Changes to a nanobody against an Acinetobacter DsrH/TusB family protein

The surface covered by the nanobody lay mainly near the C-terminus of the target, a DsrH/TusB family sulfur metabolism protein from Acinetobacter. There, a helix with exposed hydrophobic side chains led through a short loop into a strand with basic residues near its end.

Target sequence: MSYLYLIQADYVATEHALAQLKRVYQTGDAVVVMGDAVLHAQSFAFDHVYILEHDAQMLKTLPEQAQVISYAGFADLSLTYQHCMRFK

Starting nanobody: QVKLEESGGGSVQTGGSLRLTCAASGRTDDIFVMGWFRQAPGKEREFVSGIEWDFGMTGYADSVKGRFTISRDNAKNTVDLQMNSLKPEDTAIYYCAARADEDFHRQDEANIYWGQGTQVTVSS

Co-folded model of the target and the binder:
């Protein structure tokens, strides 16, 4: 049973969201990060991390395991996963 | 709960146009993404188009890009799919989908909701 995790929290709240996510994330889960949350890029320690294309522009370099995702990809993931949790 | 109802399906010749509408009712304030999927006979359901609810950002499957346009009307809680330059390959049942937060039953979990589908048939 795989989860999609959406991180849409502001910069300050994202640290707490990432700590919670580290406790529940399992192989096969996916994480999409958008907004100011992407500025925590050095803390992304998950196998499948997607950064929304508009927000990836704020980063000089992408984390090693992160991929840029389009809005089509975001909508597809958000409407395809059976289980989804949103941190906002 | 969110309820979704599709309308606007029908039959059209190749090159024609149809406009699908998905009306959302219930707890629509919790919706953050809506979109369209389609399923042709004998095929798996596939993503067609989606719209992010808060900012209105849109996405399209490659097979429909440039021919289909998704839009929303916040006042009516509807999402439309304008389908132009239709091809026989677009023949399918089109389903509206939405994902919304569930504040009362599962903290932070976002549930998915589906309409019952509307048939689109494109003849040669």
């Amino acid at each position: 049973m795989s989860y999609l995790y959406l991180i849409q929290a502001d910069y300050v709240a994202t640290e707490h969201a990432l700590a919670q996510l580290k406790r529940v994330y399992q192989t096969g889960d996916a994480v999409v990060v958008m907004g100011d949350a992407v500025l925590h890029a050095q803390s992304f320690a998950f196998d499948h991390v997607y950064i929304l294309e508009h927000d990836a522009q704020m980063l000089k370099t992408l984390p090693e395991q992160a991929q840029v995702i389009s809005y089509a990809g975001f909508a597809d993931l958000s409407l395809t996963y059976q289980h989804c949790m949103r941190f906002k | 709960q969110v309820k979704l109802e599709e309308s606007g399906g029908g039959s059209v010749q190749t090159g024609g146009s149809l406009r699908l509408t998905c009306a959302a009712s219930g707890r629509t304030d919790d919706i953050f993404v809506m979109g369209w999927f389609r399923q042709a006979p004998g095929k798996e359901r596939e993503f067609v188009s989606g719209i992010e609810w808060d900012f209105g950002m849109t996405g399209y499957a490659d097979s429909v890009k440039g021919r289909f346009t998704i839009s929303r009307d916040n006042a009516k809680n509807t999402v439309d799919l304008q389908m132009n330059s239709l091809k026989p390959e677009d023949t399918a049942i089109y389903y509206c989908a939405a994902r919304a937060d569930e504040d009362f039953h599962r903290q932070d979990e976002a549930n998915i909701y589906w309409g019952q589908g509307t048939q689109v048939t494109v003849s040669s």

Residues were numbered sequentially along each chain, without an antibody scheme. All structures and outcomes came from computational prediction, and none from an assay.

At the start, the binder's Val33, Phe37, Phe47, Glu52, Met57 and Ile112 covered the target helix between Tyr71 and Leu79, while CDR3 followed the loop and strand. Each variant was made from, and compared with, the best design so far, called the parent sequence.

Following M57I and A110P, the complex was predicted to be more stable. In CDR2, Met57 had touched target Tyr71, and the branched Ile57 reached Phe74 too. In CDR3, Ala110 had paired its backbone with target Cys84, whereas proline, which has no amide hydrogen, rested on target Gln82. The binder shifted, bringing its Glu52 and Phe55 to target Gln8, and its Asp54 replaced Asp101 in a salt bridge with target Lys88. Neither change could be credited alone, and both entered the parent sequence.

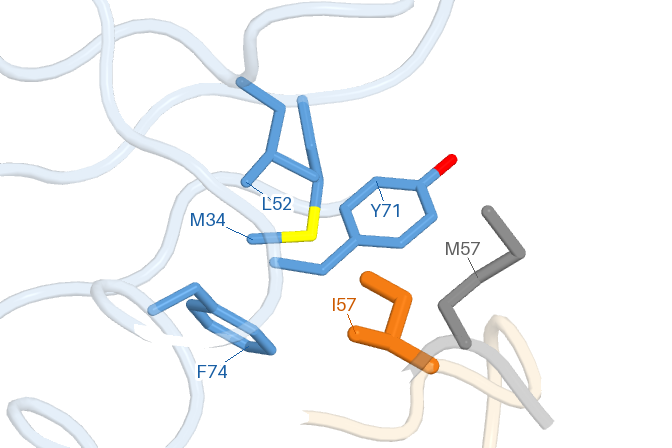
M57I beside target Met34, Leu52, Tyr71 and Phe74, with the old side chain gray, the new one orange and target residues blue. In every panel, a dashed line is a polar contact in that particular model; the text follows the consensus of the predictions, so the two can differ.

The predicted effect of G59I and N111S on affinity was strongly detrimental. Gly59 in CDR2 had grazed target Tyr71, Ala72 and Ala75, and Asn111 in CDR3 had hydrogen-bonded to the backbone of target Gln82 and Cys84. The variant could not be placed reliably, so crowding by isoleucine and the shorter reach of serine remained only possible causes. Both changes were dropped.

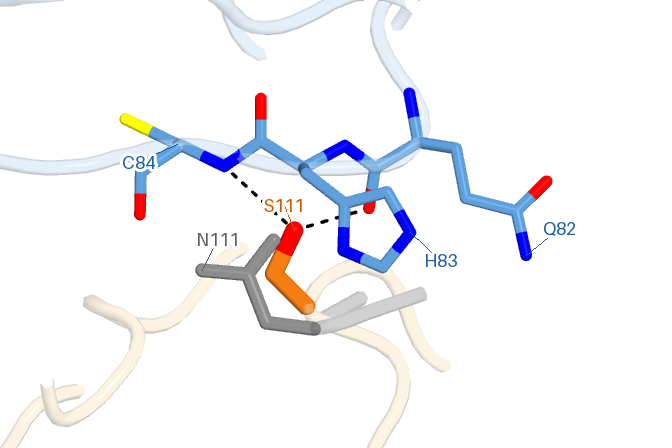
N111S with target Gln82, His83 and Cys84.

In the G59T variant, the modelled bond with the target was weaker than in the parent sequence. Threonine settled against target Ala72 and Ala75, but binder Phe47 left target Ala75 and Asp76, and binder Glu52 lost its hydrogen bond to target Gln8. Glycine, which was kept, probably left room for its neighbours to meet the target.

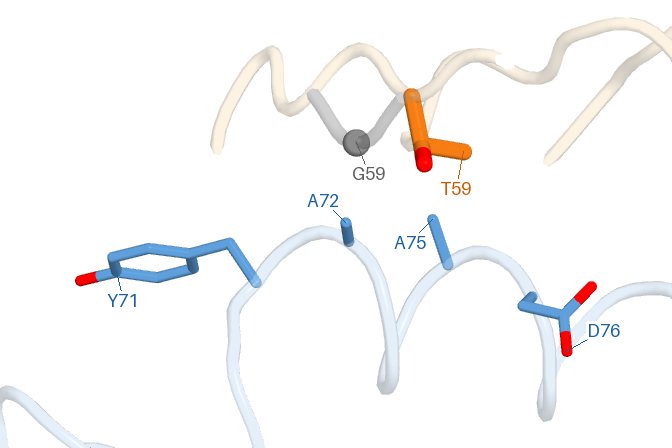
G59T with target Tyr71, Ala72, Ala75 and Asp76.

N111Y with I112V was expected, relative to the parent sequence, to be highly detrimental to binding. No dependable model of the complex emerged, and the pair was discarded. A bulky ring may have fitted poorly where binder Asn111 met the target backbone, and valine shortened the side chain with which binder Ile112 had reached target Leu79.

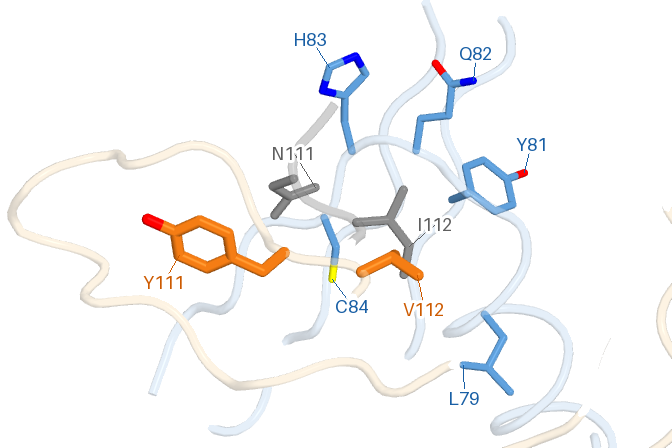
N111Y and I112V with target Leu79 and Tyr81 through Cys84.

The computed outcome of G59Y and R99Q was a large loss of binding. Arg99 in CDR3 had hydrogen-bonded to the backbone of target Ser78, Tyr81 and Gln82, around the helix end, where exposed carbonyls suit a positive side chain. Glutamine is shorter and neutral, and tyrosine added bulk where even threonine had fared worse. With the variant's placement uncertain, either could have been responsible, and neither was kept.

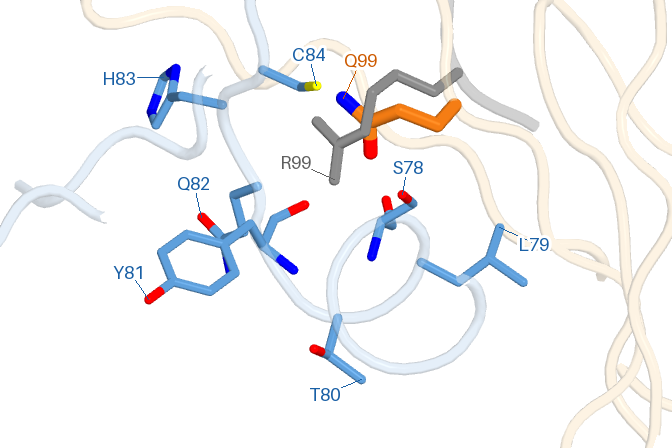
R99Q with the target stretch from Ser78 to Cys84.

Following G35K, the modelled complex was much less stable. Gly35 in CDR1 had only brushed target Leu79, whereas lysine lay against target Tyr71, Phe74 and Ala75 and hydrogen-bonded to Ser78. Meanwhile, binder Val33 came away from target Ser78 and Leu79. The long side chain seemed to gain its contacts by disturbing the existing fit on the helix, and glycine stayed.

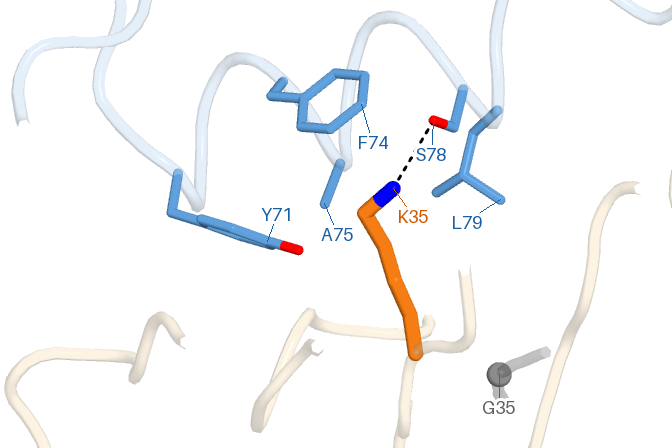
G35K with target Tyr71, Phe74, Ala75, Ser78 and Leu79.

The effect of D54P on predicted affinity was severely detrimental. Asp54 in CDR2 had formed salt bridges with target Arg86 and Lys88, while proline merely skimmed target Gln8 and Arg86. Binder Asp101 picked up target Lys88 without making up the loss. The missing charge was a plausible cause, perhaps along with a constrained loop, and aspartate was retained.

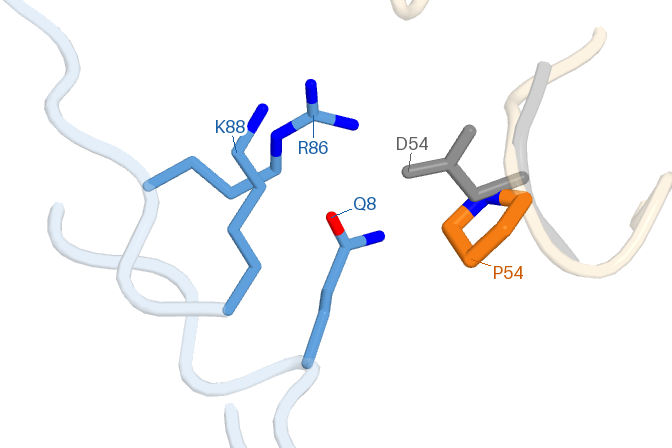
D54P with target Gln8, Arg86 and Lys88.

In the variant carrying D108K and E109N, predicted binding was weaker than in the parent sequence. Both CDR3 positions lost backbone hydrogen bonds to target His83, and binder Arg106 lost its hold on target Met1 and Tyr3. Since the old bonds to His83 came from the main chain, the new side chains may have acted through loop shape or overall charge. Neither was adopted.

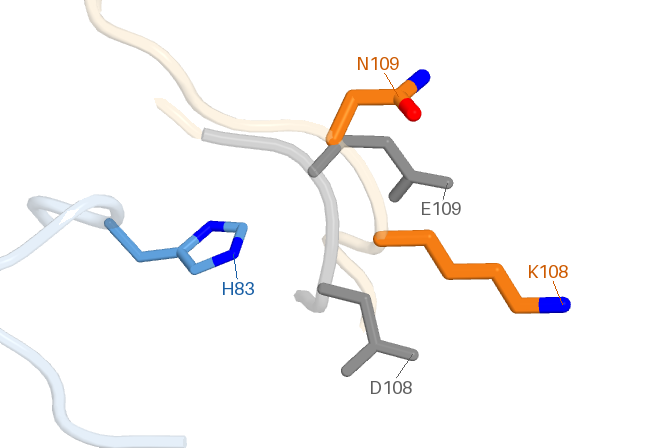
D108K and E109N near target His83, with the old binder laid onto the new pose.

R106E with I112M was predicted to be very detrimental to binding. Arg106 in CDR3 had made a salt bridge with target Asp29 and hydrogen bonds to target Tyr5, Gln26 and the backbone of Met1 and Val24. Glutamate would probably be repelled there and could not donate those bonds. The variant had no trustworthy placement, however, and methionine's effect beside target Leu79 could not be separated. Both changes were rejected.

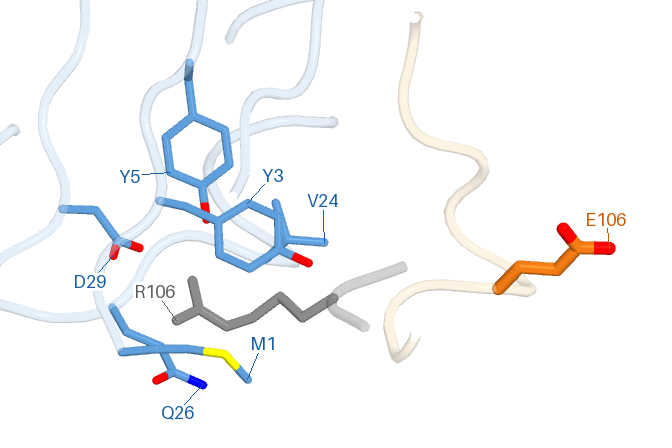
R106E with target Met1, Tyr3, Tyr5, Val24, Gln26 and Asp29, the variant laid onto the earlier design's pose.

The outcome of F32D and I57N was a steep loss of computed binding. Phe32 in CDR1 had rested on target Leu6 and Arg86, and binder Ile57 on target Tyr71 and Phe74. Small polar groups presumably suited these largely nonpolar contacts poorly, even with an arginine nearby, but the modelled arrangement was too uncertain to confirm this. The parent sequence stood.

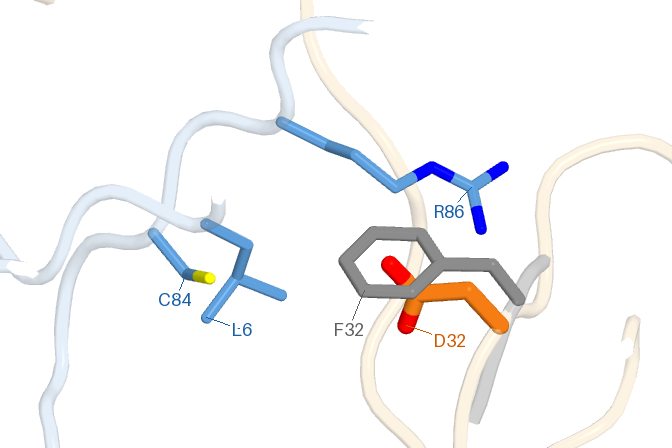
F32D with target Leu6, Cys84 and Arg86.

Following F32V, the complex was predicted to be far less stable. Valine still touched target Leu6 and Arg86, but binder Val33 moved from target Ser78 and Leu79 to Phe74, and binder Phe47 left target Asp76. Hydrophobic character alone was apparently insufficient, and the ring's size may have helped seat the binder. Phenylalanine remained.

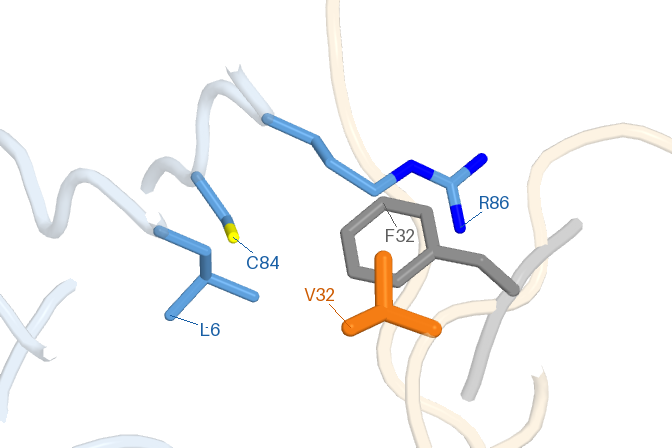
F32V with target Leu6, Cys84 and Arg86.

For D101Q, essentially no effect on affinity was expected. Asp101 in CDR3 had formed a salt bridge with target Arg86, whereas glutamine hydrogen-bonded to that residue's backbone and leaned on target Met85. The new contacts may have offset the lost charge pair, especially as binder Asp54 also engaged that arginine. The change was not carried forward.

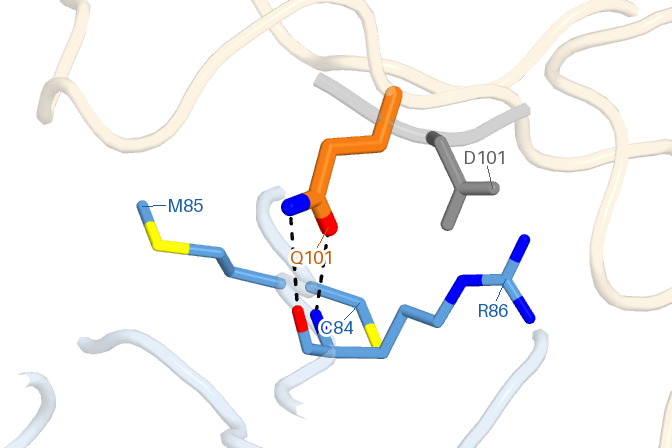
D101Q with target Cys84, Met85 and Arg86.

In the variant with A100G and D103G, the predicted bond with the target was stronger than in the parent sequence. Local contacts did not explain this: before and after, binder position 100 had no lasting partner and position 103 only grazed target Met85. Nearby, binder Glu102 gained a hydrogen bond and packing with target His83, while binder Gln107, Asp108 and Glu109 lost their backbone bonds to it. The flexible glycines may have let CDR3 settle differently, and both joined the parent sequence.

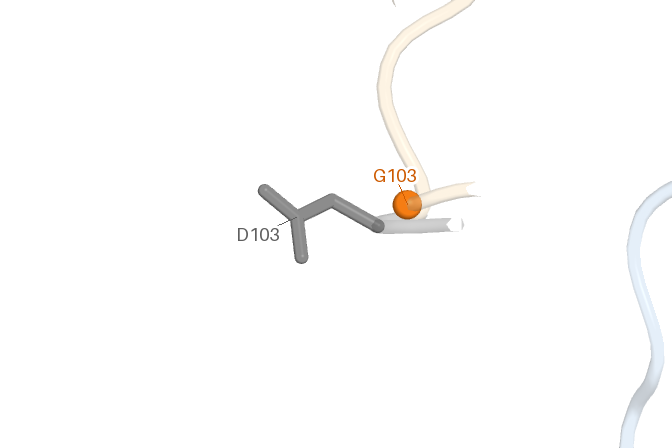
D103G, with no target residue close enough to be drawn.

F55M was expected, relative to the new parent sequence, to be strongly detrimental to binding. Phe55 in CDR2 had lain across target Gln8 and Met34, and methionine kept only the Met34 contact. A flexible chain probably covered this patch less well than a flat ring, and the change was dropped.

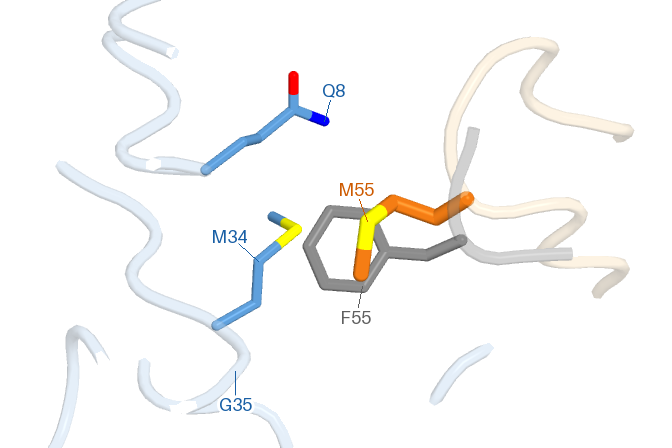
F55M with target Gln8, Met34 and Gly35.

The predicted outcome of E102R was a large loss of binding. Binder Glu102 had hydrogen-bonded to target His83 and the backbone of Cys84, but arginine found no stable partner. Binder Glu109 and Asn111 regained hydrogen bonds along that stretch without compensating. The site appeared to prefer a hydrogen-bond acceptor to a long, positive donor, and glutamate was kept.

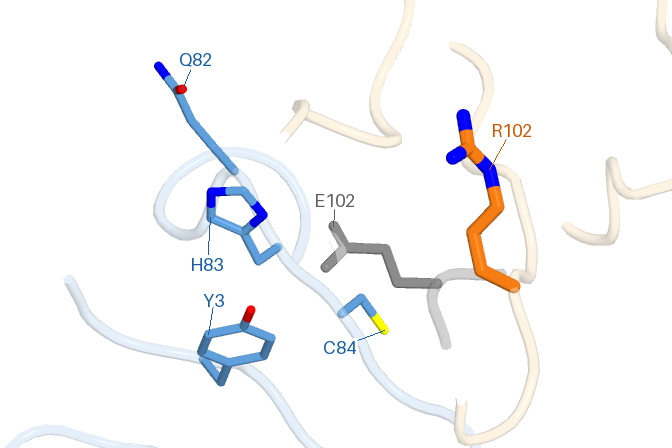
E102R with target Tyr3, Gln82, His83 and Cys84.

Following D54G and A97I, the computed complex was much less stable. Glycine gave up the salt bridges with target Arg86 and Lys88. In CDR3, Ile97 pressed against target Leu79, which alanine had scarcely reached, but binder Ile112 lost that same contact. The result agreed with D54P in suggesting a need for the charge, although A97I may have contributed. Neither change was retained.

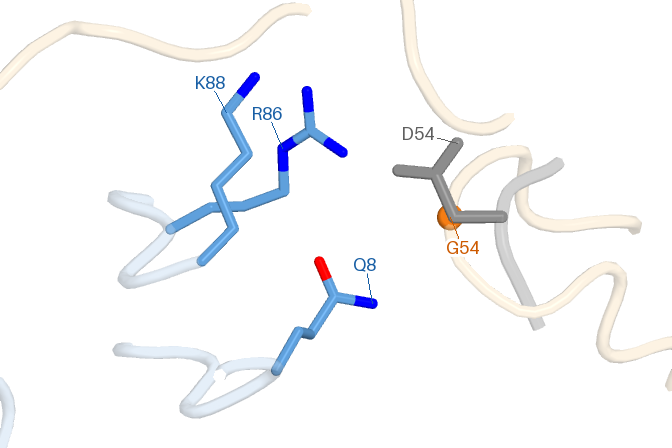
D54G with target Gln8, Arg86 and Lys88.

The modelled effect of F55L on affinity was highly detrimental. Like methionine, leucine held target Met34 but lost Gln8, and binder Glu102 again came away from target Cys84. The similar results with these nonaromatic replacements suggested that the breadth of the ring mattered, and phenylalanine stayed.

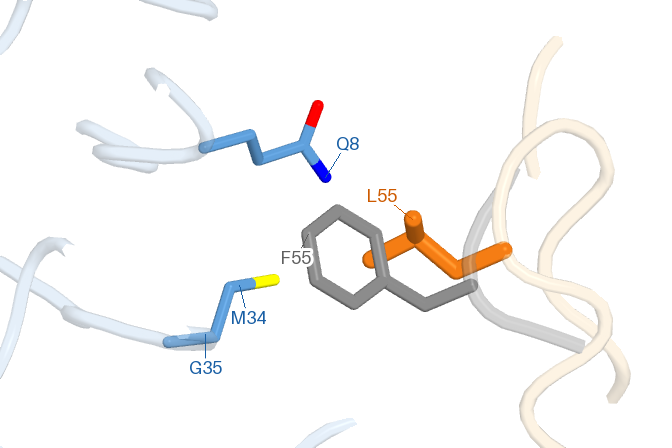
F55L with target Gln8, Met34 and Gly35.

In the variant combining F55W and R99L, binding was predicted to be far weaker than in the parent sequence. No reliable placement was found, and the pair was set aside. Leucine's side chain cannot donate the hydrogen bonds that binder Arg99 had made to target Ser78, Tyr81 and Gln82. That loss might have sufficed, so the tolerance for a larger ring at binder position 55 remained unknown.

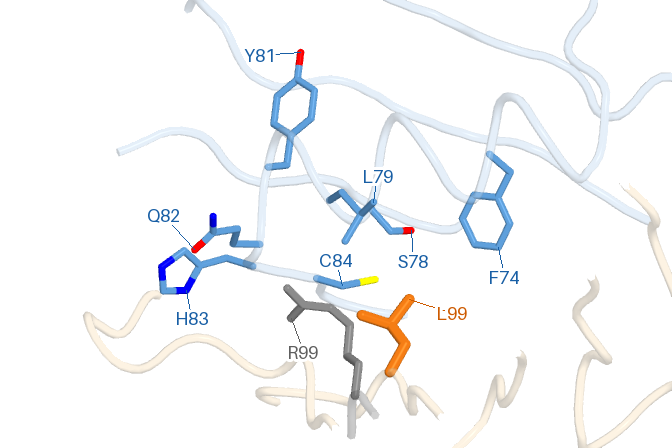
R99L with target Phe74, Ser78, Leu79 and Tyr81 through Cys84.

V33I was predicted, relative to the parent sequence, to be beneficial for binding. Val33 in CDR1 had contacted target Ser78 and Leu79, and isoleucine kept both while reaching Ala75. Binder Phe55 also gained target Gly35, and binder Asp108 recovered its backbone bond to target His83. The extra carbon probably filled a small space against the helix, and the change was kept.

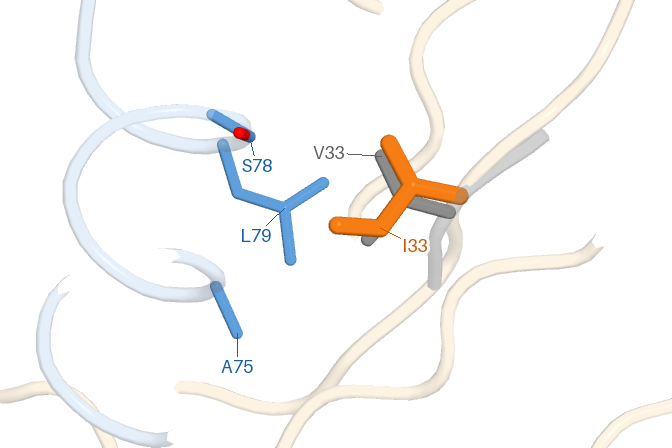
V33I with target Ala75, Ser78 and Leu79.

The best design overall carried V33I, M57I, A100G, D103G and A110P. It was predicted to bind far better than the starting nanobody, and its interface was modelled with confidence.

Final nanobody: QVKLEESGGGSVQTGGSLRLTCAASGRTDDIFIMGWFRQAPGKEREFVSGIEWDFGITGYADSVKGRFTISRDNAKNTVDLQMNSLKPEDTAIYYCAARGDEGFHRQDEPNIYWGQGTQVTVSS

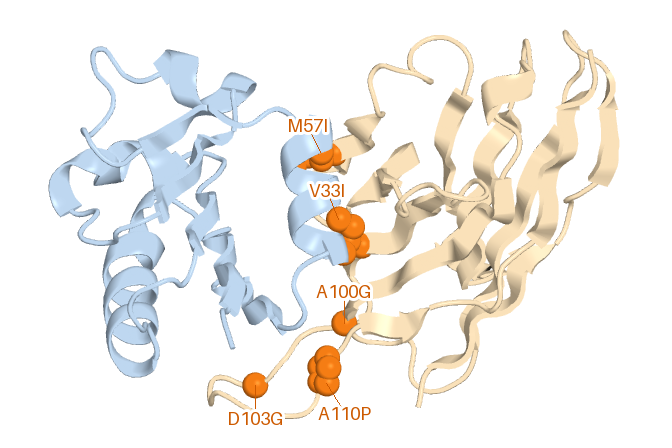
The whole final complex, with the target pale blue, the binder pale orange and side chains that differ from the start as orange spheres.

On the target helix, the predictions favored close hydrophobic cover from the binder's Ile33, Phe37, Phe47, Ile57 and Ile112, with glycine leaving room at binder positions 35 and 59. Beside the helix, they favored aromatic rings, with binder Phe32 against target Leu6 and Arg86 and binder Phe55 against target Gln8 and Met34.

The preferred polar contacts joined binder Asp54 to target Arg86 and Lys88, and binder Glu102 to target His83. Binder Arg99 at the helix end and binder Arg106 near target Asp29 also appeared important, although they were changed only in pairs. The same caution applied to the favored Gly100, Gly103 and Pro110 in CDR3, where position 101 accepted either aspartate or glutamine. The predictions argued against adding bulk at binder positions 35 and 59, trading the rings at 32 and 55 for nonaromatic side chains, and removing or reversing the charges at 54, 99, 102 and 106.